# Reshaping a minibinder against a HEPN domain protein

The surface covered by the binder was a largely helical face of a HEPN domain-containing protein from Rhizobiaceae. It mixed leucines and tyrosines with polar and charged side chains, some on neighboring loops. The binder was a 64-residue miniprotein that met this face mainly with two helices.

Target: MDLAHPDQSAKVRDILALATQYRDAAVKLGEGVSKPNHIPRRLLALHSIELYLNALLLAKGIDQKTICGFEHDLGERTRIAVNAGLVLRSRTAEHLATLSRNREYIVIRYGPVPTAKLSQINRVMATLDEVSKRVRRMLRAT

Starting binder: MAREFTDEELVRLLERFINYIESLIDPGEKPAFDALLDDMAEAFGPDSPGIRRLIDSSRRRLRQ

Here is the predicted structure of the unmutated complex.
């Protein structure tokens, strides 16, 4: 049973702050944007989700080397986070697994995968909203 | 509503983000990354000299 190392609290706070900055930037891009696609917004939102999950895993005693070994797999991060007590609606957990399987995190406009196969941006933002709220709630209780 | 960013805060955040994406891009994905930089310039910075300079610098690195 591993407890968070005392100096890891500062790292957790820094990662949470960064995750929140990316979330706020993704939300800001949704205000008044009229362009036909949301690639920058999507990537900022996905990166924010990853950072929120990293902060939680670190706070639960998973070392940074192990977290780096997941690369960008949101599904694996989510599985481990849920095992550590993160409560997500099943639709949200399933969406995070789908993002990993479809490699949506890596897909860039004009890549070999058409943007039509990506999750709707509103679903990505809803998943981000839930993950951010649940991680922050869980870490305040810690 | 998202909180307001200072110009400096936003430039630093986007610089970190751009460097991160650059680390993920294979050489065959350079045209897609160039298109992403166009989208970011339109989205964040038609009136931001700092963001414009950041994107110009990244584009020069990409095209070397």
């Amino acid at each position: 049973m591993d407890l968070a190392h005392p100096d890891q609290s500062a790292k957790v706070r820094d990662i949470l702050a960064l995750a929140t900055q990316y979330r706020d930037a993704a939300v800001k891009l949704g205000e008044g944007v009229s362009k036909p696609n949301h690639i920058p917004r999507r990537l900022l939102a996905l990166h924010s989700i990853e950072l929120y999950l990293n902060a939680l895993l670190l706070a639960k005693g998973i070392d940074q080397k192990t977290i780096c070994g997941f690369e960008h797999d949101l599904g694996e991060r989510t599985r481990i986070a849920v095992n550590a007590g993160l409560v997500l609606r099943s639709r949200t957990a399933e969406h995070l697994a789908t993002l990993s399987r479809n490699r949506e995190y890596i897909v860039i406009r004009y890549g070999p995968v058409p943007t039509a196969k990506l999750s709707q941006i509103n679903r990505v933002m809803a998943t981000l909203d839930e993950v951010s709220k649940r991680v922050r709630r869980m870490l305040r209780a810690t | 509503m998202a909180r307001e960013f200072t110009d400096e805060e936003l430039v630093r955040l986007l610089e970190r983000f751009i460097n991160y994406i650059e680390s993920l891009i294979d050489p065959g994905e350079k045209p897609a990354f160039d298109a992403l930089l166009d989208d970011m310039a339109e989205a964040f910075g038609p009136d931001s000299p700092g963001i414009r300079r950041l994107i110009d610098s990244s584009r020069r690195r990409l095209r070397q």

Every structure and outcome here was computed, and none was measured in an assay. Each trial changed the running best, which at first was the starting binder.

## Trial 1

The changes were p.Arg3Lys and p.Leu13Met. Binder Arg3, in a loop, grazed target Gln21, while Leu13, in helix 1, rested against target Gln21 and Tyr22. The variant's predicted binding underperformed the running best. No reliable pose emerged, so neither change could be singled out.

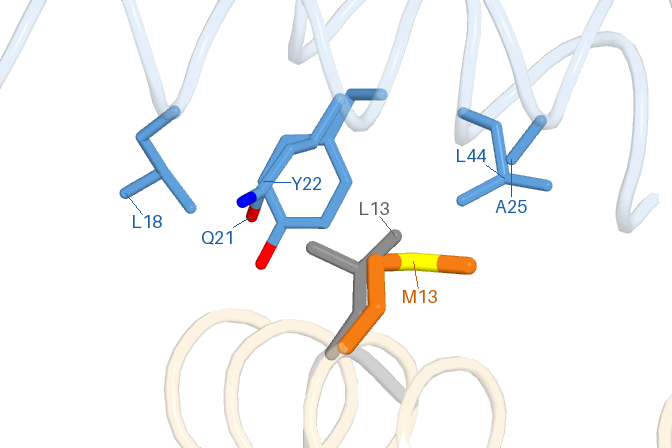
Close-up of p.Leu13Met near target Gln21 and Tyr22, with the old side chain gray, the new one orange and target residues blue. Dashes in these pictures mark polar contacts in a single prediction; the text follows the consensus of the predictions, so the two can differ.

## Trial 2

This trial combined p.Phe5Ile, p.Phe33Trp and p.Leu36Gly. The binder's loop residue Phe5 lay on target Gln21, Asp24 and Ala25. In helix 2, Phe33 had no consistent partner and Leu36 met target Pro40 and Leu43. For predicted binding, the combination was harmful. The pose was uncertain, but glycine removes a packing side chain and tends to destabilize helices, which may have contributed.

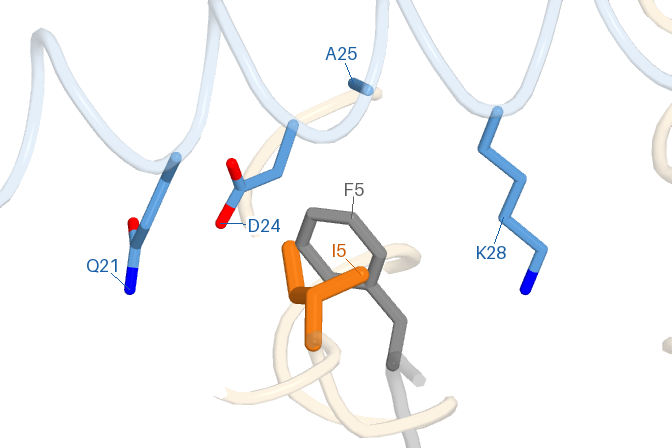
Close-up of p.Phe5Ile with target Gln21, Asp24 and Ala25.

## Trial 3

Here p.Ala2Gly altered a loop residue with no regular target contact, and p.Leu13Tyr replaced the leucine against target Gln21 and Tyr22. In this binder, the pair sharply reduced predicted binding. The model could not place the variant dependably; tyrosine may have been too bulky for the site.

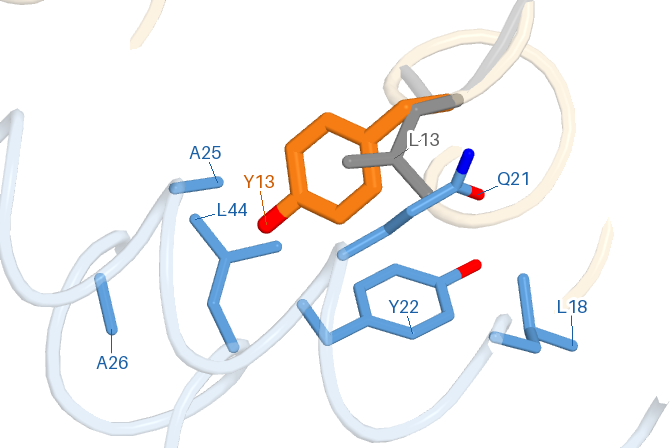
Close-up of p.Leu13Tyr, laid onto the earlier pose, with target Gln21, Tyr22 and Ala25.

## Trial 4

The changes p.Phe5His and p.Phe44Lys replaced the ring on target Gln21, Asp24 and Ala25 and the helix 2 ring on target Leu29 and Leu44. According to the structural model, they greatly decreased binding. No trustworthy pose resulted. Both made nonpolar side chains polar, and lysine would plausibly be a poor partner for leucines.

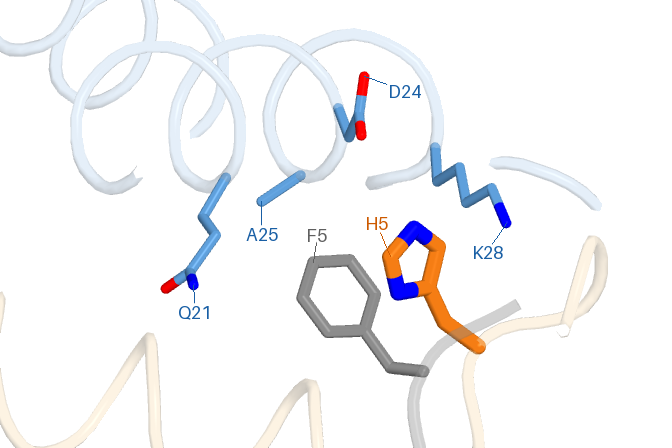
Close-up of p.Phe5His with target Gln21, Asp24 and Ala25.

## Trial 5

This trial paired p.Ala2Glu, at the unengaged loop position, with p.Tyr20Ala in helix 1. Binder Tyr20 packed against target His47 and His72 and hydrogen-bonded to the latter. Versus the running best, the variant was predicted to bind far worse. Its placement was unresolved, though alanine was probably too short to reach the histidines.

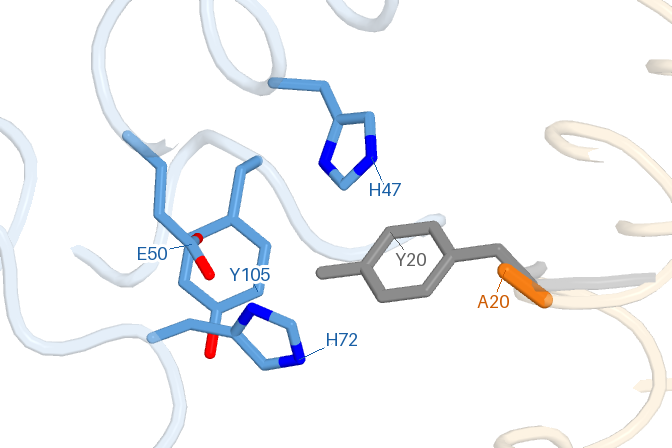
Close-up of p.Tyr20Ala with target His47 and His72.

## Trial 6

The changes were p.Tyr20Val, p.Ala32Lys and p.Asp39Glu. Binder Tyr20 met the target histidines, while in helix 2 Ala32 touched target Tyr110 and Asp39 touched target Pro40. The variant's modelled grip was looser than before. Without a credible pose the cause stayed open, although valine, like alanine, shortened the reach of position 20.

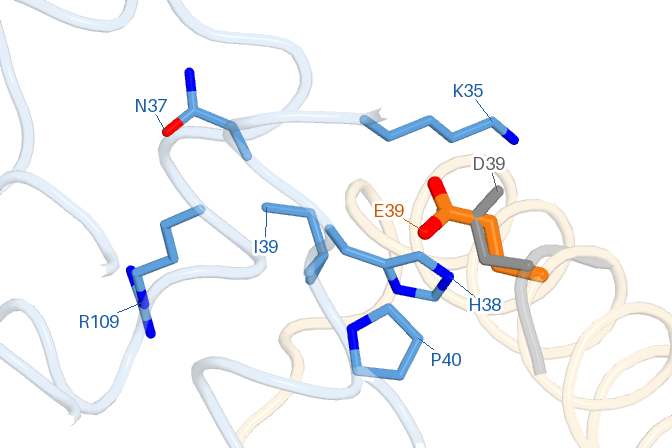
Close-up of p.Asp39Glu with target Asn37, Pro40 and Arg109.

## Trial 7

Helix 1 received p.Phe17Glu and p.Ile21Phe. Binder Phe17 nestled among target Tyr22, Leu43 and Leu44, with a backbone hydrogen bond to Tyr22; Ile21 had no regular partner. Predicted binding fell short of the running best. Glu17 hydrogen-bonded to target Tyr22 and His47, and Phe21 reached target Leu43, but binder Ala35 and Phe44 lost contacts. The new bonds may not have repaid the cost of putting a charge in a greasy site.

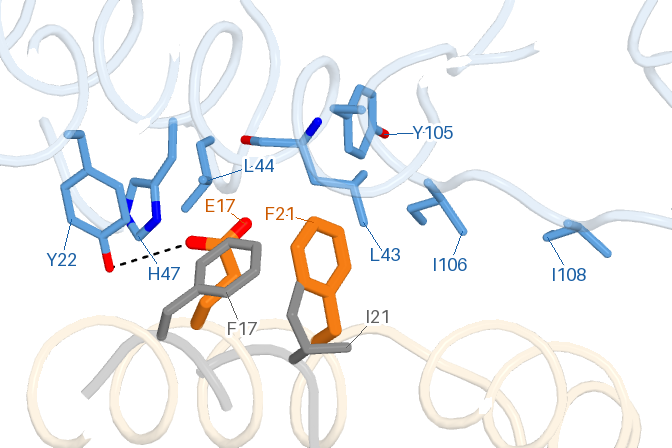
Close-up of p.Phe17Glu and p.Ile21Phe with target Tyr22, Leu43, Leu44 and His47.

## Trial 8

This trial joined p.Leu13Glu, p.Phe17Asn and p.Phe44Ile. The old side chains together covered target Gln21, Tyr22, Leu29, Leu43 and Leu44. For computed binding, the set was very harmful. No convincing pose remained, plausibly because so much hydrophobic packing was removed at once.

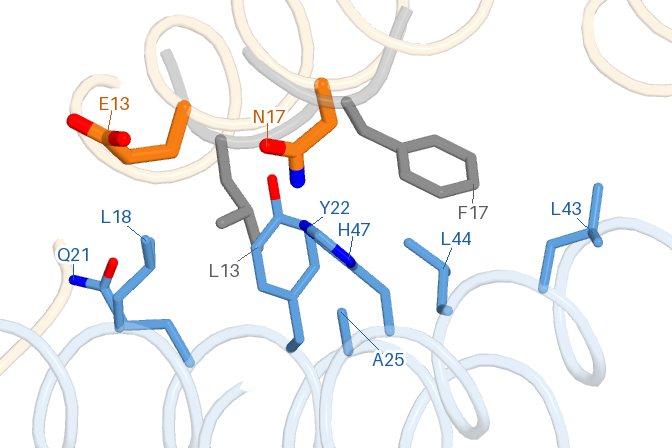
Close-up of p.Phe17Asn and p.Leu13Glu, laid onto the earlier pose, with target Gln21, Tyr22, Leu43 and Leu44.

## Trial 9

The changes were p.Ile21Leu and p.Leu24Glu, both in helix 1. Binder Ile21 had no lasting target contact, and Leu24 leaned on target His72. In this binder, the pair boosted predicted binding and was carried forward. Leu21 remained unengaged, while Glu24 hydrogen-bonded to His72. A carboxylate likely suited that polar ring better than leucine did, though neither change was tested alone.

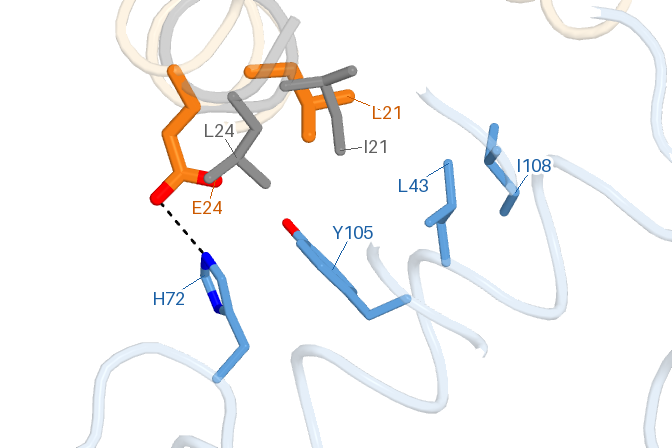
Close-up of p.Leu24Glu and p.Ile21Leu with target Leu43, His72 and Tyr105.

## Trial 10

Here p.Leu13Val shortened the residue against target Gln21 and Tyr22, and p.Glu42Leu replaced a helix 2 residue that brushed target Asn37. According to the structural model, binding was essentially unaffected, so the running best stayed. Val13 kept both partners and added target Ala25, while Leu42 skimmed target Pro36. Gains and losses elsewhere may have balanced, and a smaller aliphatic residue seemed acceptable at 13.

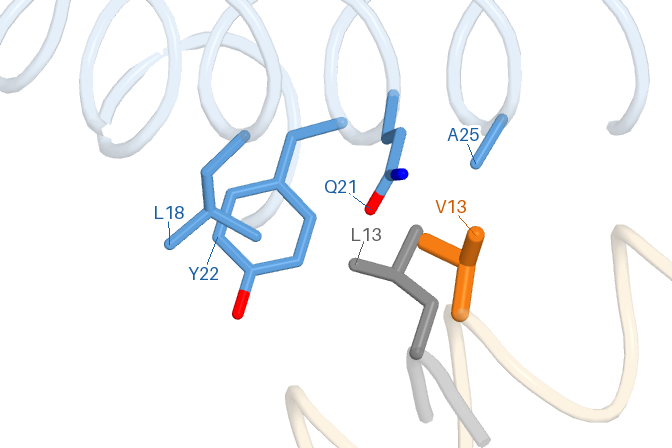
Close-up of p.Leu13Val with target Gln21, Tyr22 and Ala25.

## Trial 11

This trial combined p.Asp26Arg, at a loop position without a steady partner, and p.Met40Phe, where helix 2 met target Pro40. Versus the running best, the variant was predicted to bind better, and it took over. Arg26 found no regular contact, Phe40 stayed on Pro40, and binder Ala2 reached target Val27. Aromatic rings stack well on proline, a possible explanation, but the credit could not be divided.

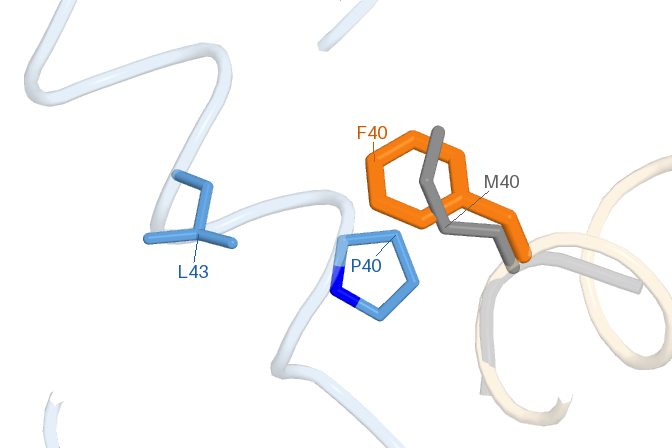
Close-up of p.Met40Phe with target Pro40 and Leu43.

## Trial 12

The changes were p.Phe17Ile and p.Ala43Thr. Binder Phe17 now touched target Tyr22, Leu43, Leu44 and His47, and Ala43 in helix 2 sat against target Leu29 and Pro40. The predicted grip was much looser than before. Both replacements kept those partners, so their contacts did not explain the drop. Amid shifts elsewhere, binder Glu24 lost its bond to target His72 and Phe44 left target Leu44, perhaps because the branched side chains seated the helices differently.

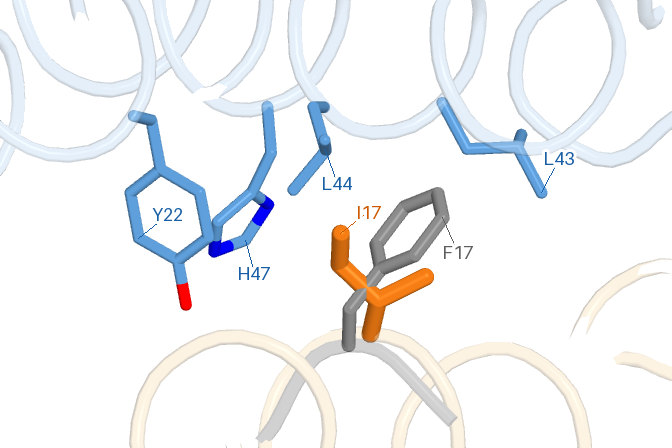
Close-up of p.Phe17Ile, with the old binder laid onto the new pose, among target Tyr22, Leu43, Leu44 and His47.

## Trial 13

This trial brought together p.Leu13Ile, p.Asp39Glu and p.Pro46Ala. Binder Leu13 met target Gln21 and Tyr22, and the loop residue Pro46 had no consistent partner. Asp39 by now touched target Pro40, hydrogen-bonded to Asn37 and formed a salt bridge with Arg109. Predicted binding paralleled the running best, which was retained. In a shifted pose, Ile13 kept its partners, Glu39 paired with target Lys35, and binder Glu24 took up Arg109. The exchanged salt bridges may have compensated for one another.

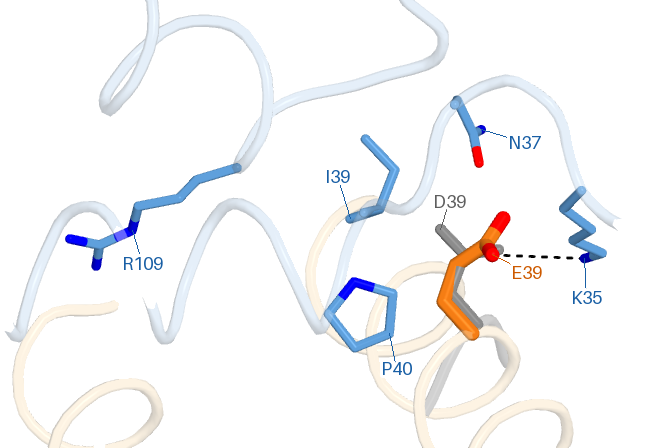
Close-up of p.Asp39Glu with target Lys35, Asn37, Pro40 and Arg109.

## Trial 14

Helix 2 received p.Ala35Glu and p.Phe44Ile. Binder Ala35 had no stable contact at this stage, while Phe44 covered target Leu29 and Leu44. For modelled binding, the pair was detrimental. Glu35 only brushed target Pro112, and Ile44 kept just a glancing contact with Leu29. Isoleucine apparently lacked the ring's reach.

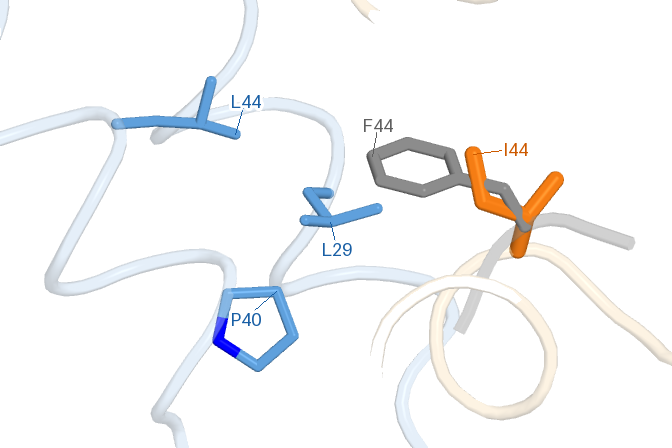
Close-up of p.Phe44Ile with target Leu29, Pro40 and Leu44.

## Trial 15

The changes were p.Met1Thr, p.Leu14Phe and p.Leu21Phe. The binder's terminal Met1 grazed target Arg23 and Asp24, Leu14 in helix 1 grazed target Leu44, and Leu21 was unengaged. In this binder, the set greatly reduced predicted binding. Thr1 and Phe14 made no steady contacts, Phe21 reached target Tyr105 and Arg109, and binder Phe44 lost target Leu44. The added rings may have disturbed how the helices sat, despite several new contacts.

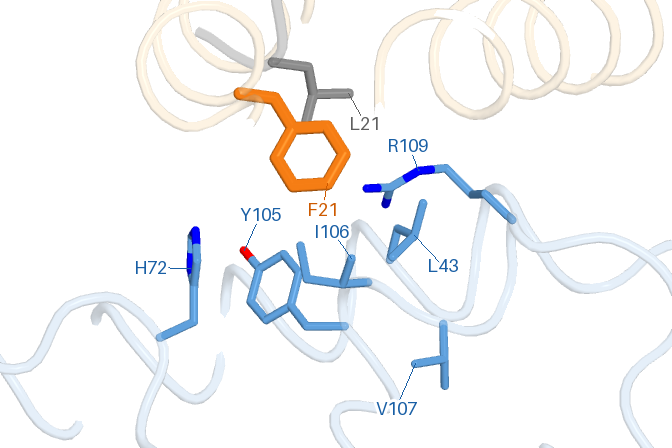
Close-up of p.Leu21Phe with target Tyr105 and Arg109.

## Trial 16

This trial paired p.Phe5Val with p.Ala43Asn. Binder Phe5 lay across target Gln21, Asp24 and Ala25, and Ala43 fitted against target Leu29 and Pro40. According to the structural model, the changes decreased binding. Val5 kept Asp24 and gained packing and a backbone hydrogen bond with target Lys28, but left Gln21 and Ala25. Asn43 scarcely reached Pro40. Poorer nonpolar packing at either site could have been responsible.

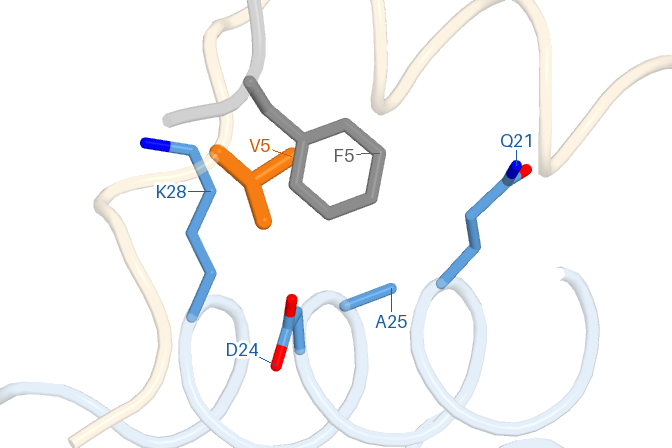
Close-up of p.Phe5Val with target Gln21, Asp24, Ala25 and Lys28.

## Trial 17

The changes were p.Tyr20Phe and p.Glu29Gln. Binder Tyr20 now rested on target His47, and Glu29 in helix 2 on target Ile108. Versus the running best, the variant was predicted to bind about equally well and was not adopted. Phe20 kept His47, and Gln29 moved to target Tyr110. The tyrosine hydroxyl seemed dispensable in this background.

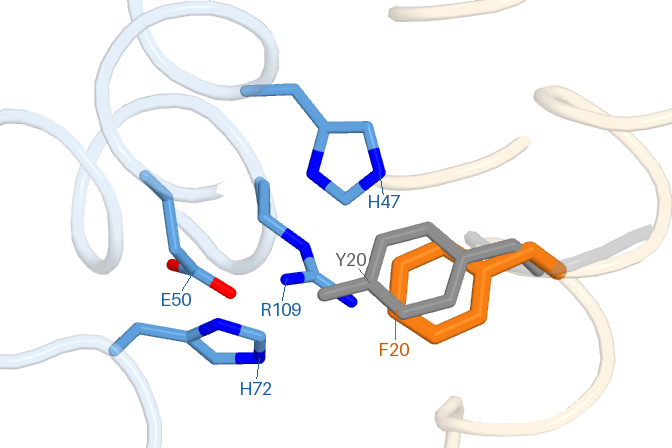
Close-up of p.Tyr20Phe with target His47, Glu50 and His72.

## Trial 18

This trial combined p.Leu14Ile, p.Tyr20Lys and p.Pro31Glu. Binder Leu14 lightly touched target Leu44, Tyr20 lay on target His47, and Pro31 in helix 2 had no regular partner. The predicted grip was tighter than before, making this the running best. Ile14 packed on Leu44, which binder Phe44 released; Lys20 kept His47; and Glu31 brushed target Tyr110. Binder Leu13 gained a backbone hydrogen bond to target Tyr22, although Arg26 approached the like-charged target Arg103. Lysine's long chain may have supplied the reach that alanine and valine lacked, and removing proline may have steadied helix 2, but no change was isolated.

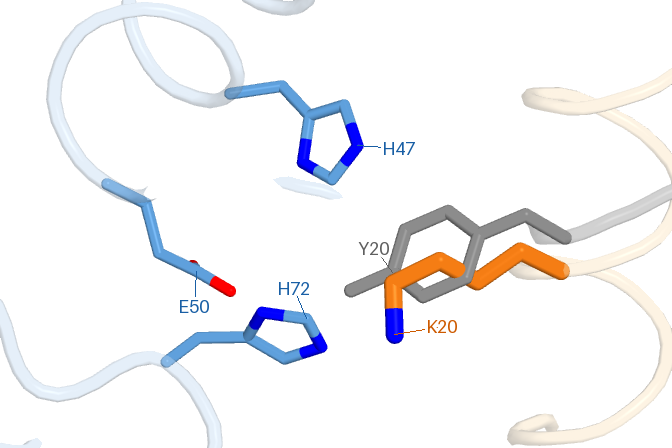
Close-up of p.Tyr20Lys with target His47, Glu50 and His72.

## Trial 19

Helix 1 received p.Leu13Ile and p.Glu24Pro. Binder Leu13 packed on target Gln21 and Tyr22, with a backbone bond to Tyr22, and Glu24 hydrogen-bonded to target His72. Predicted binding fell far below the running best. The binder adopted a different pose, in which neither new residue held the target. Since Ile13 was tolerated in trial 13, proline was the likelier cause: it cannot make glutamate's hydrogen bond and can distort a helix.

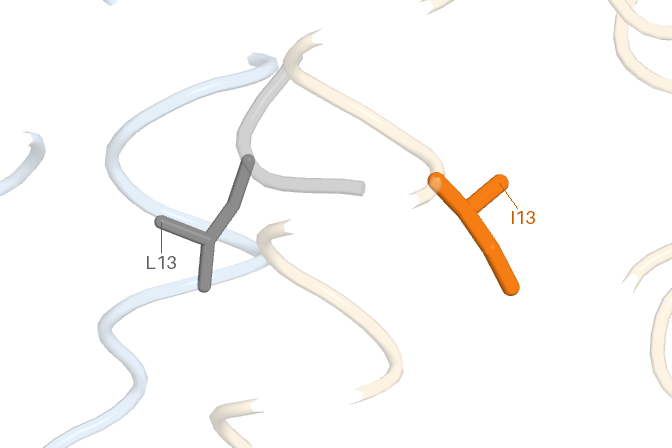
Close-up of p.Leu13Ile, with the old binder laid onto the new pose.

## The resulting design

The overall best came from trial 18 and carried p.Leu14Ile, p.Tyr20Lys, p.Ile21Leu, p.Leu24Glu, p.Asp26Arg, p.Pro31Glu and p.Met40Phe. It was predicted to bind far better than the starting binder, with a confidently modelled interface.

Final binder: MAREFTDEELVRLIERFINKLESEIRPGEKEAFDALLDDFAEAFGPDSPGIRRLIDSSRRRLRQ

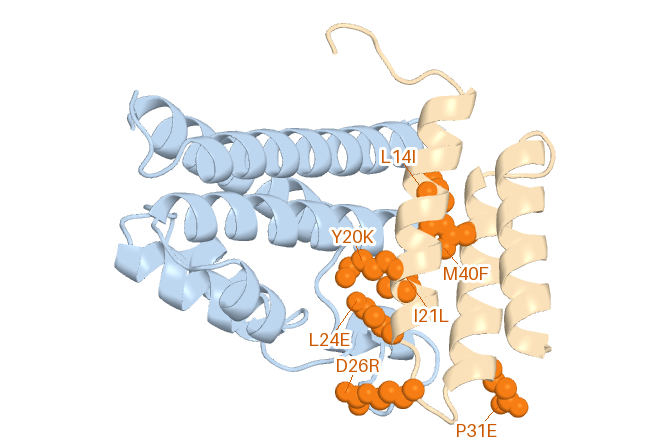
The final complex, with the target pale blue, the binder pale orange and side chains that differ from the start as orange spheres.

## What the predictions favored

Because changes came in groups, preferences at single positions remained inferences. The predictions favored a hydrophobic center: binder Phe17 among target Tyr22, Leu43, Leu44 and His47, flanked by Phe5 over target Ala25, a modest aliphatic residue at 13 against target Tyr22, and Ile14 on target Leu44. Along helix 2, they favored Leu36 on target Leu43, Phe40 on target Pro40, and a small Ala43 and aromatic Phe44 against target Leu29.

Around that center, they favored a long or aromatic side chain at binder position 20 against target His47, and glutamate at 24 to bond with target His72. Acidic residues suited the target's arginines, with binder Glu29 pairing with Arg103 and Asp39 with Arg109 in the final model.

The changes to avoid were those found in variants with weaker predicted binding: replacing the binder's rings at 5, 17 or 44, enlarging Ala43, putting aromatics at 13, 14 or 21, shortening position 20, and introducing glycine at 36 or proline at 24.